Designing a helical binder against a phasin family protein

The chemical problem at this site is how to hold a long, exposed helical surface where small alanines and serines are mixed with hydrophobic side chains and flanked by charges. A binder has to cover the nonpolar parts while accommodating the charged ones. The target is a bacterial phasin family protein, and the binder is a 94-residue minibinder that meets it mainly through helices 1 and 3.

Target sequence: MAFSDRMKEVFDQSVAASKELAAKAGATAQKLGEQGVLMVEIRQLEAQAQKLVGRLGAEAYQAFAERQEDTISAGSAPIRTILSELALVRESIERKEAELKLKKGN

Starting binder: SSEFEEIVSIGYRLIDLLEALIDALEDDDDEEEVRKLRRLTEHLRGLLREIASLHAIAASGDDDDEEIIARLREIVREIANVAQRLIDVVREAQ

Here is the predicted structure of the unmutated complex.
């Protein structure tokens, strides 16, 4: 089948545009993959934070139920250490959430 | 989000190319190539409908859903495949 010169122009332009669009789609897939990695990392850090809150609850239970104390102090050694670790985990989550927001395009 | 809009833009630009090629080939007794392009167009329209559904789910409250991002990435890969298949059909018609 013979092509007209006009058909060849349409075909060449369509191929060029399709290559551009495939490249843009590939770049978008890469960005989405990077977002997925950050989401997994944030989920892992959130699980760590939940474990630290659970340890804090265990310390409170031991103080109230086992040692018969009426109050607990944020300054006590075990509680202070847990709170310091939780602050670091929360800071890491905040940094990764900010990075994720930037990768989502502002 | 800007990713949803970017993907939808890519999809509609591909639909425009597919429809232009279909118009160019319909008068030329290239029924097999036209059928291939029409199937690609319908597949792509289905993918765009799925993107709209994912966008609505994301807007309704479960932000940062790993499942939504993973499915969107799969759809984008399928859109890239449509672009490659378009090129293949054009080269077969030449």
């Amino acid at each position: 089948m013979a092509f007209s010169d006009r058909m060849k122009e349409v075909f060449d332009q369509s191929v060029a545009a399709s290559k551009e669009l495939a490249a843009k789609a590939g770049a978008t897939a890469q960005k989405l993959g990077e977002q997925g990695v950050l989401m997994v990392e944030i989920r892992q850090l959130e699980a760590q934070a939940q474990k630290l809150v659970g340890r804090l609850g265990a310390e409170a239970y031991q103080a109230f139920a086992e040692r018969q104390e009426d109050t607990i102090s944020a300054g006590s050694a075990p509680i202070r250490t847990i709170l310091s670790e939780l602050a670091l985990v929360r800071e890491s989550i905040e940094r990764k959430e900010a990075e994720l927001k930037l990768k989502k395009g502002n | 989000s800007s990713e949803f809009e970017e993907i939808v833009s890519i999809g509609y630009r591909l639909i425009d190319l597919l429809e232009a090629l279909i118009d160019a080939l319909e008068d030329d007794d290239d029924e097999e190539e036209v059928r291939k392009l029409r199937r690609l167009t319908e597949h792509l329209r289905g993918l765009l409908r799925e993107i709209a559904s994912l966008h609505a789910i994301a807007a309704s409250g479960d932000d940062d859903d790993e499942e939504i991002i993973a499915r969107l990435r799969e759809i984008v890969r399928e859109i890239a495949n449509v672009a490659q298949r378009l090129i293949d059909v054009v080269r077969e018609a030449q």

All structures here are predicted, and every binding outcome is computed from them rather than measured. Each step modifies the current lead, initially the starting binder, and is compared with it. Replacements always refer to the binder.

The first step is I10→V, in helix 1, where the isoleucine rests against target L21 and K24. Here's the takeaway: predicted binding deteriorates. Valine keeps L21 but loses K24, probably because it is one carbon shorter. The starting binder remains the lead.

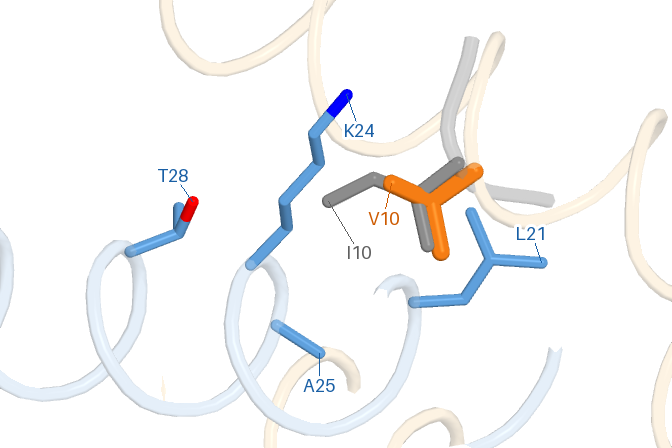
I10→V near target L21, K24, A25 and T28, with the old side chain gray, the new one orange and target residues blue. Only one of the repeated predictions is pictured each time, with dashes for its possible hydrogen bonds; the text follows the consensus of the predictions, so the two can differ.

Next is E3→Y + I69→M + I87→L + V90→T. E3 pairs with target K31 and touches L32, while in helix 3, I69 covers L32 and M39, I87 covers V15, S18 and K19, and V90 meets F11 and V15. Note: this set is expected to weaken the complex. Tyrosine gains hydrogen bonds to target Q35 and the K103 backbone but gives up the salt bridge. M69 trades L32 for Q35, T90 loses V15, and L87 keeps the same partners. The losses may outweigh the gains, though no replacement can be singled out, and none is kept.

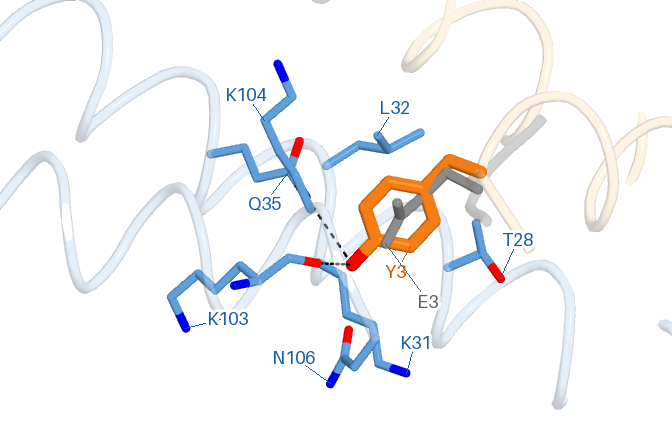
E3→Y with target K31, L32, Q35 and K103.

In L17→I + D28→Q, the helix 1 leucine touches target A17 and the loop aspartate lies against M7. The pair probably impairs binding severely. No reliable bound arrangement emerges, so there are no contacts to explain why. The lead stands.

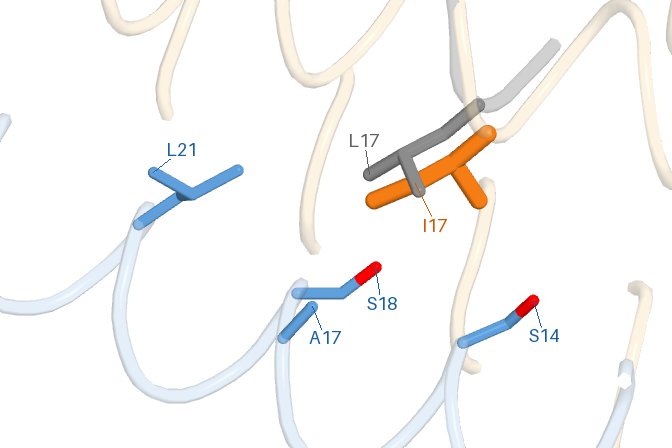
L17→I with target S14, A17, S18 and L21.

E3→D + R73→Y changes the partner of target K31 and a helix 3 arginine that lies over A29, L32 and G33, hydrogen bonding to the A29 backbone. For this variant, predicted affinity improves. Aspartate keeps the K31 salt bridge without touching L32, and tyrosine covers the same patch as arginine without the hydrogen bond. A flat ring may suit such small residues, but the contacts don't clearly explain the gain. Both replacements carry forward.

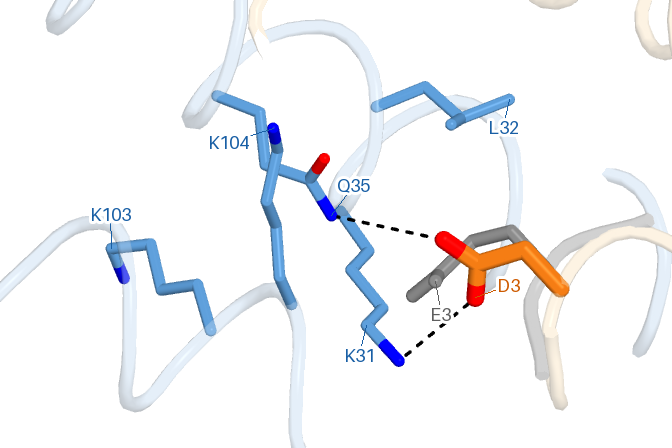
E3→D with target K31, L32 and Q35.

S2→E + I87→D alters a serine bonded to the backbone of target N106 and the isoleucine over V15, S18 and K19. For the binder carrying these, modelled association is strongly disfavored relative to the current lead. E2 finds no stable partner, and D87 only grazes the patch. Losing nonpolar cover there is a plausible cause, even with a lysine nearby to attract the acid. Both are dropped.

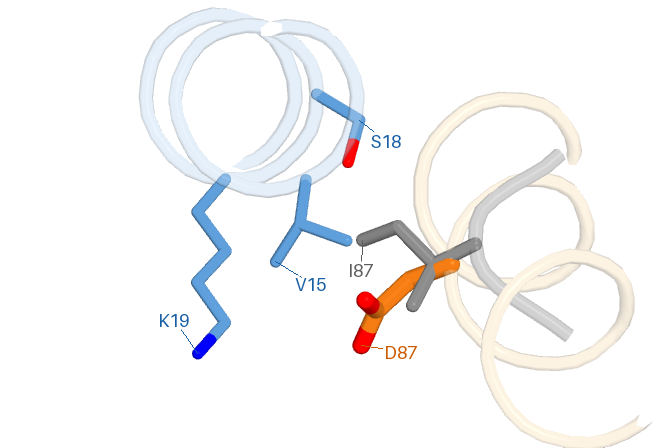
I87→D with target V15, S18 and K19.

I69→T changes a helix 3 residue lying against target L32 and M39. The threonine form is predicted to grip the target more tightly. It touches the same residues, so the contacts offer no clear reason. This becomes the current lead.

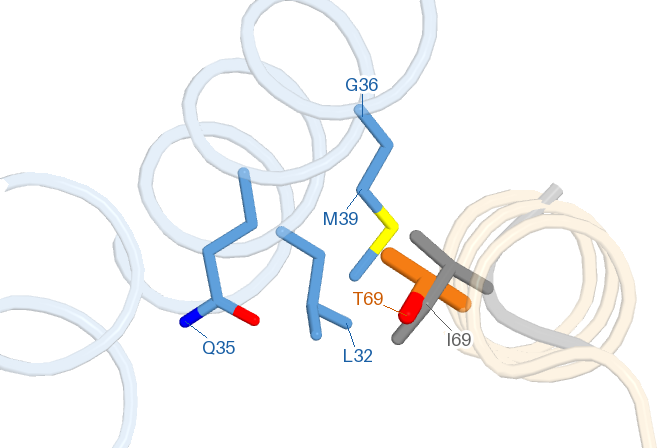
I69→T with target L32, Q35, G36 and M39.

R77→L + A83→L involves helix 3 residues that skim target A29 and touch A22, respectively. The takeaway is that computed binding deteriorates. L77 settles on A29 and L83 reaches S18, L21 and A22, but binder I10 loses K24 and R13 loses L21. Added bulk may be displacing helix 1, and the pair is discarded.

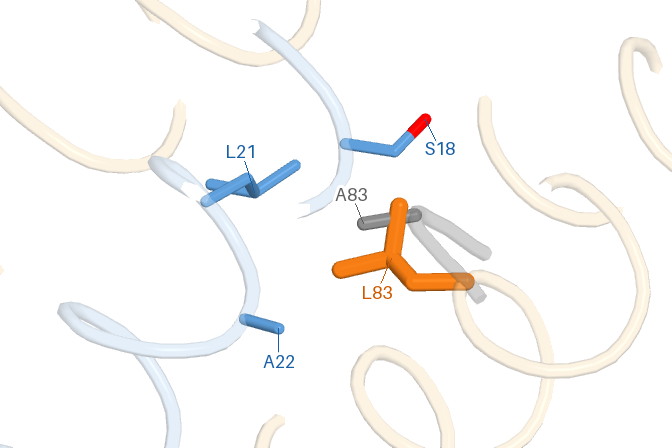
A83→L with target S18, L21 and A22.

Then comes L17→I + D63→G + E66→I + Y73→R. L17 touches target A17, loop residue D63 has no regular partner, E66 in helix 3 meets M39 and pairs with R43, and Y73 covers A29, L32 and G33. This combination is expected to strengthen the complex. I17 adds S14, G63 stays out of contact, and R73 restores the A29 backbone bond. I66 spreads over M39, V40 and R43, while binder D65 takes over the R43 salt bridge. Gaining hydrophobic contact while retaining a charge pair may help, though the credit can't be divided. All four carry forward. Since I17 is tolerated here, suspicion for the earlier L17→I + D28→Q result shifts toward Q28, without proof.

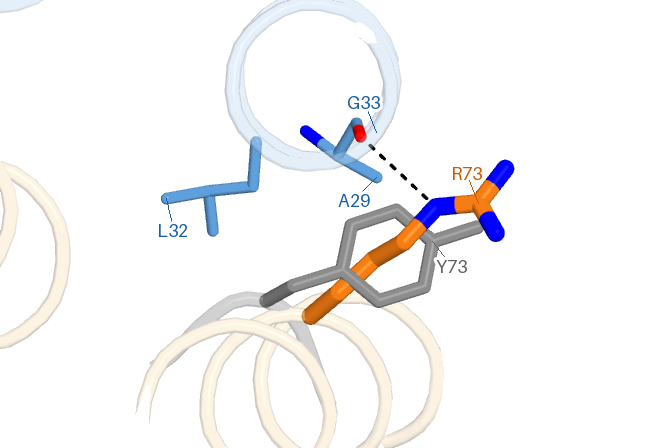
Y73→R with target A29, L32 and G33.

With D3→N + A24→L, the aspartate starts out engaging target K31, L32 and Q35, and the helix 1 alanine just brushes M7. These probably make little difference to binding. N3 hydrogen bonds to target K24 instead, and L24 reaches F3, M7 and V10. The new contacts may offset the lost salt bridge. The lead is unchanged.

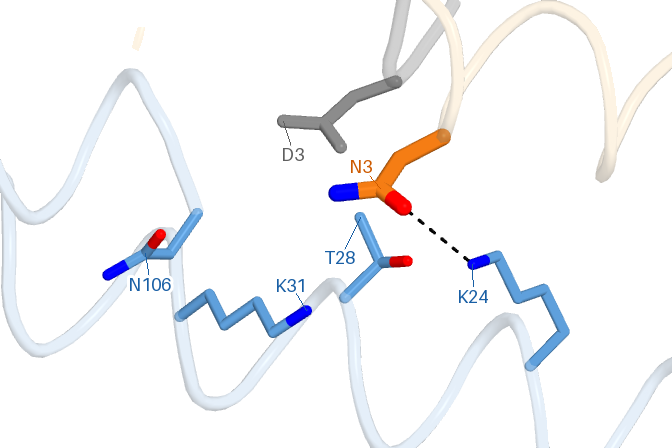
D3→N with target K24, T28, K31 and N106, the old binder overlaid on the new pose.

D65→T + I66→L + R73→L + A83→F spans helix 3, where the old residues hold target R43, the M39/V40/R43 patch, the A29/L32/G33 patch and A22, in that order. Predicted affinity declines sharply. The binder shifts, with T65 on L32 and G36, L66 on G36, L73 on A29 alone, and F83 on V15, S18 and K19. Lost polar anchors and a bulky ring could each contribute. Nothing is kept.

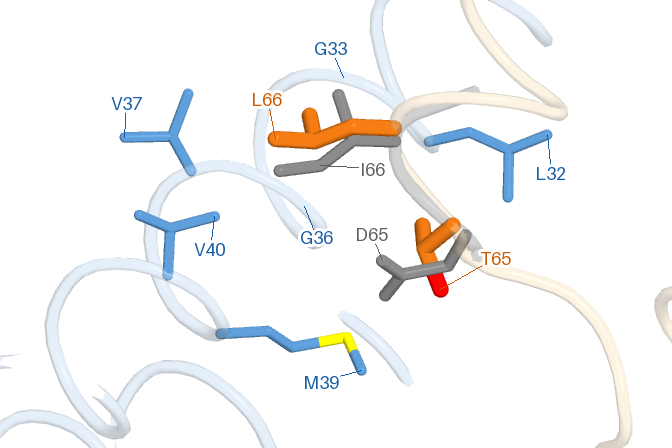
I66→L and D65→T with target L32, G36, M39 and V40, the old binder overlaid on the new pose.

R77→H + R91→L replaces helix 3 arginines, one grazing target A29 and the other near the like charge of K19. Modelled association is on par with the current lead, which stays. H77 rests on A29 and L91 makes no lasting contact, suggesting that the repulsion costs little.

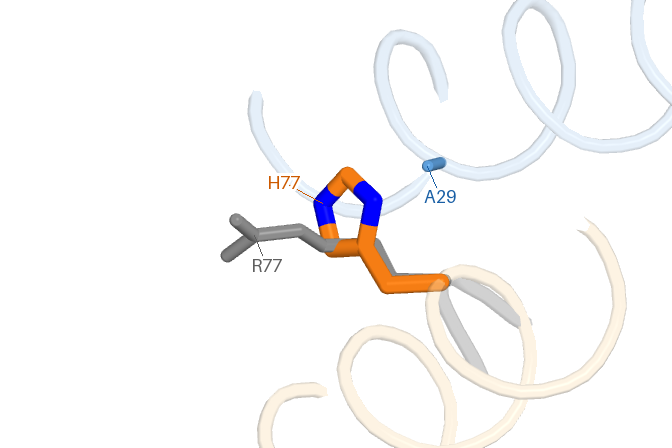
R77→H with target A29.

In L14→V + D65→F + I87→R + A93→D, the original residues contact target S18 and L21, R43, the V15/S18/K19 patch, and F11, respectively. This form is predicted to grip far less tightly. In a shifted pose, V14 meets A17, F65 meets Q35 and M39, D93 meets F3, and R87 sits near the positive K19. Putting charges at nonpolar contacts likely hurts, as may losing the R43 pairing. The set is dropped.

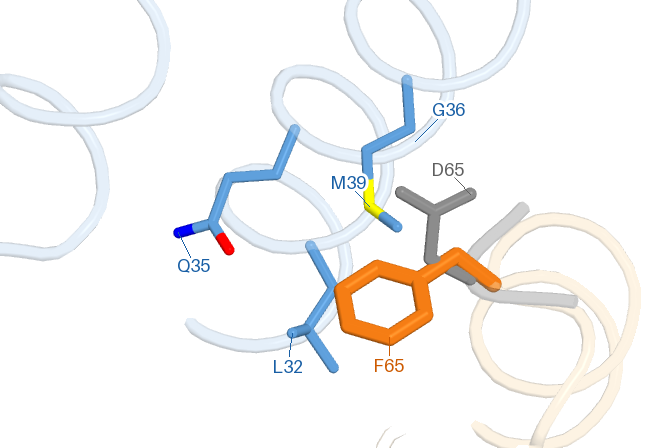
D65→F with target L32, Q35, G36 and M39, the old binder overlaid on the new pose.

V76→A trims a helix 3 residue touching target A25, T28 and A29. The takeaway here is that predicted binding holds steady. Alanine keeps only A29 and binder R73 loses its backbone bond, but binder A80 now meets A22, so a closer approach may compensate. The lead retains valine.

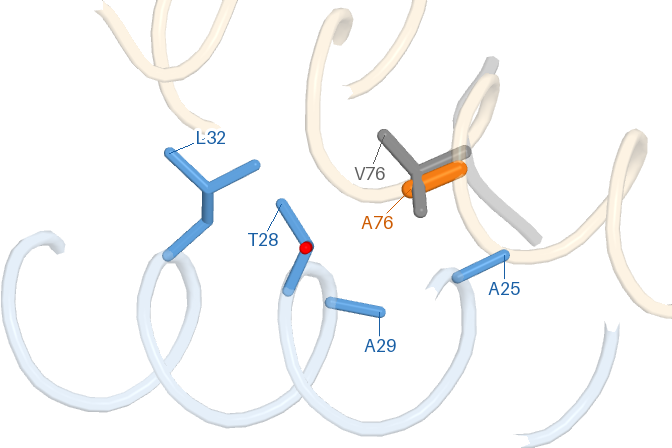
V76→A with target A25, T28, A29 and L32.

I10→D + I87→K changes the isoleucines over target L21/K24 and V15/S18/K19. The pair is expected to weaken the complex greatly. D10 forms a salt bridge with K24 but leaves L21, and K87 touches V15 while facing the like charge of K19. The binder shifts, and its R13 loses target E20. The new charge pair apparently cannot make up for these losses, and neither replacement is kept.

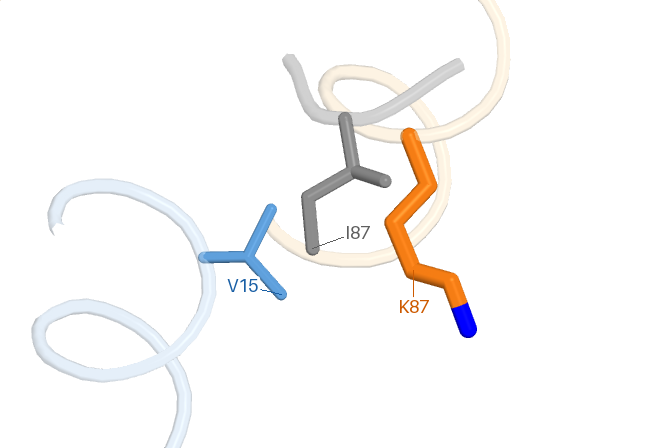
I87→K with target V15, the old binder overlaid on the new pose.

A80→P falls in the middle of helix 3, where alanine lightly contacts target A22 and A25. It probably impairs binding severely. Proline touches A25 and G26, but the salt bridges from binder R13 to E20 and binder D64 to R43 disappear. Proline cannot donate a backbone hydrogen bond and likely distorts the helix. Alanine stays.

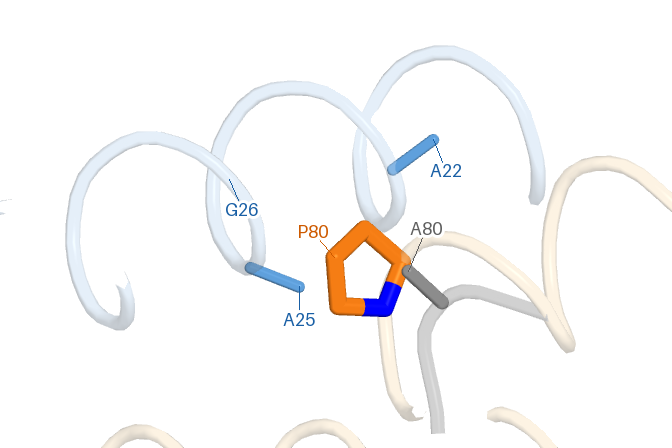
A80→P with target A22, A25 and G26.

T69→I + R91→A changes the threonine on target L32 and M39 and the arginine near K19. Computed affinity holds steady, so the lead is retained. I69 has the same partners, and A91 has no consistent one. Threonine's earlier advantage may depend on its surroundings, or be balanced here by the change at 91.

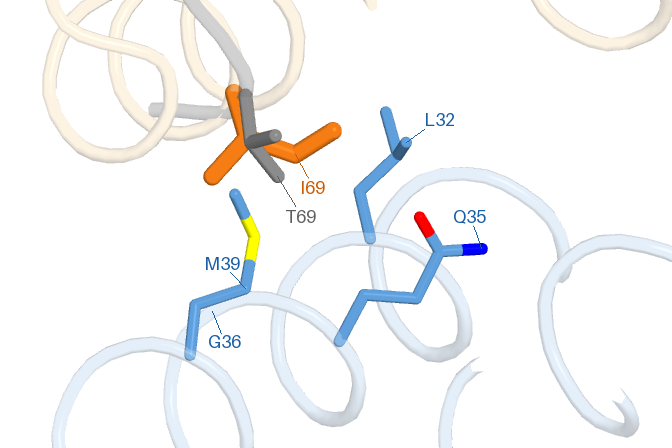
T69→I with target L32, Q35, G36 and M39.

A24→S changes the alanine that brushes target M7. Predicted association is on par with the current lead. Serine only skims M7 and V10, consistent with a peripheral position, and is not adopted.

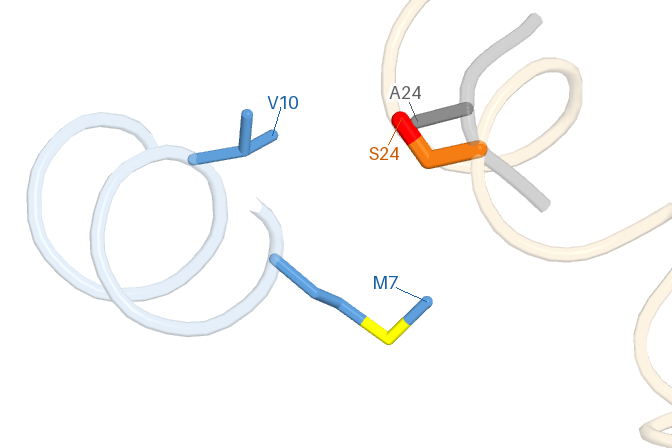
A24→S with target M7 and V10.

The best design overall therefore carries E3→D + L17→I + D63→G + E66→I + I69→T, with position 73 back to arginine. It is predicted to bind far better than the starting binder, with a confidently modelled interface.

Final binder: SSDFEEIVSIGYRLIDILEALIDALEDDDDEEEVRKLRRLTEHLRGLLREIASLHAIAASGDGDDIEITARLREIVREIANVAQRLIDVVREAQ

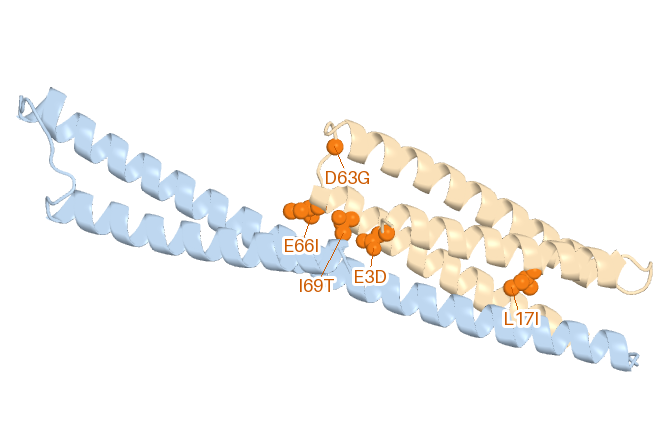
The final complex, with the target pale blue, the binder pale orange and side chains that differ from the start as orange spheres.

For this target, the predictions favor a continuous, mostly aliphatic binder face. I10, L14, I17, L21 and L25 follow the target from L21 back to F11, while I87 and V90 cover the area around V15, and I66 covers M39 and V40. Threonine or isoleucine serves at 69. Around this strip, the best design pairs binder D3 with target K31, R13 with E20, and D64 and D65 with R43, and bonds R73 to the A29 backbone. Positions 24, 76, 77 and 91 appear more forgiving.

The predictions argue against shortening I10 or putting proline at 80. They also disfavor either charge at 87 and bulk at 83, although those changes appear only alongside other replacements.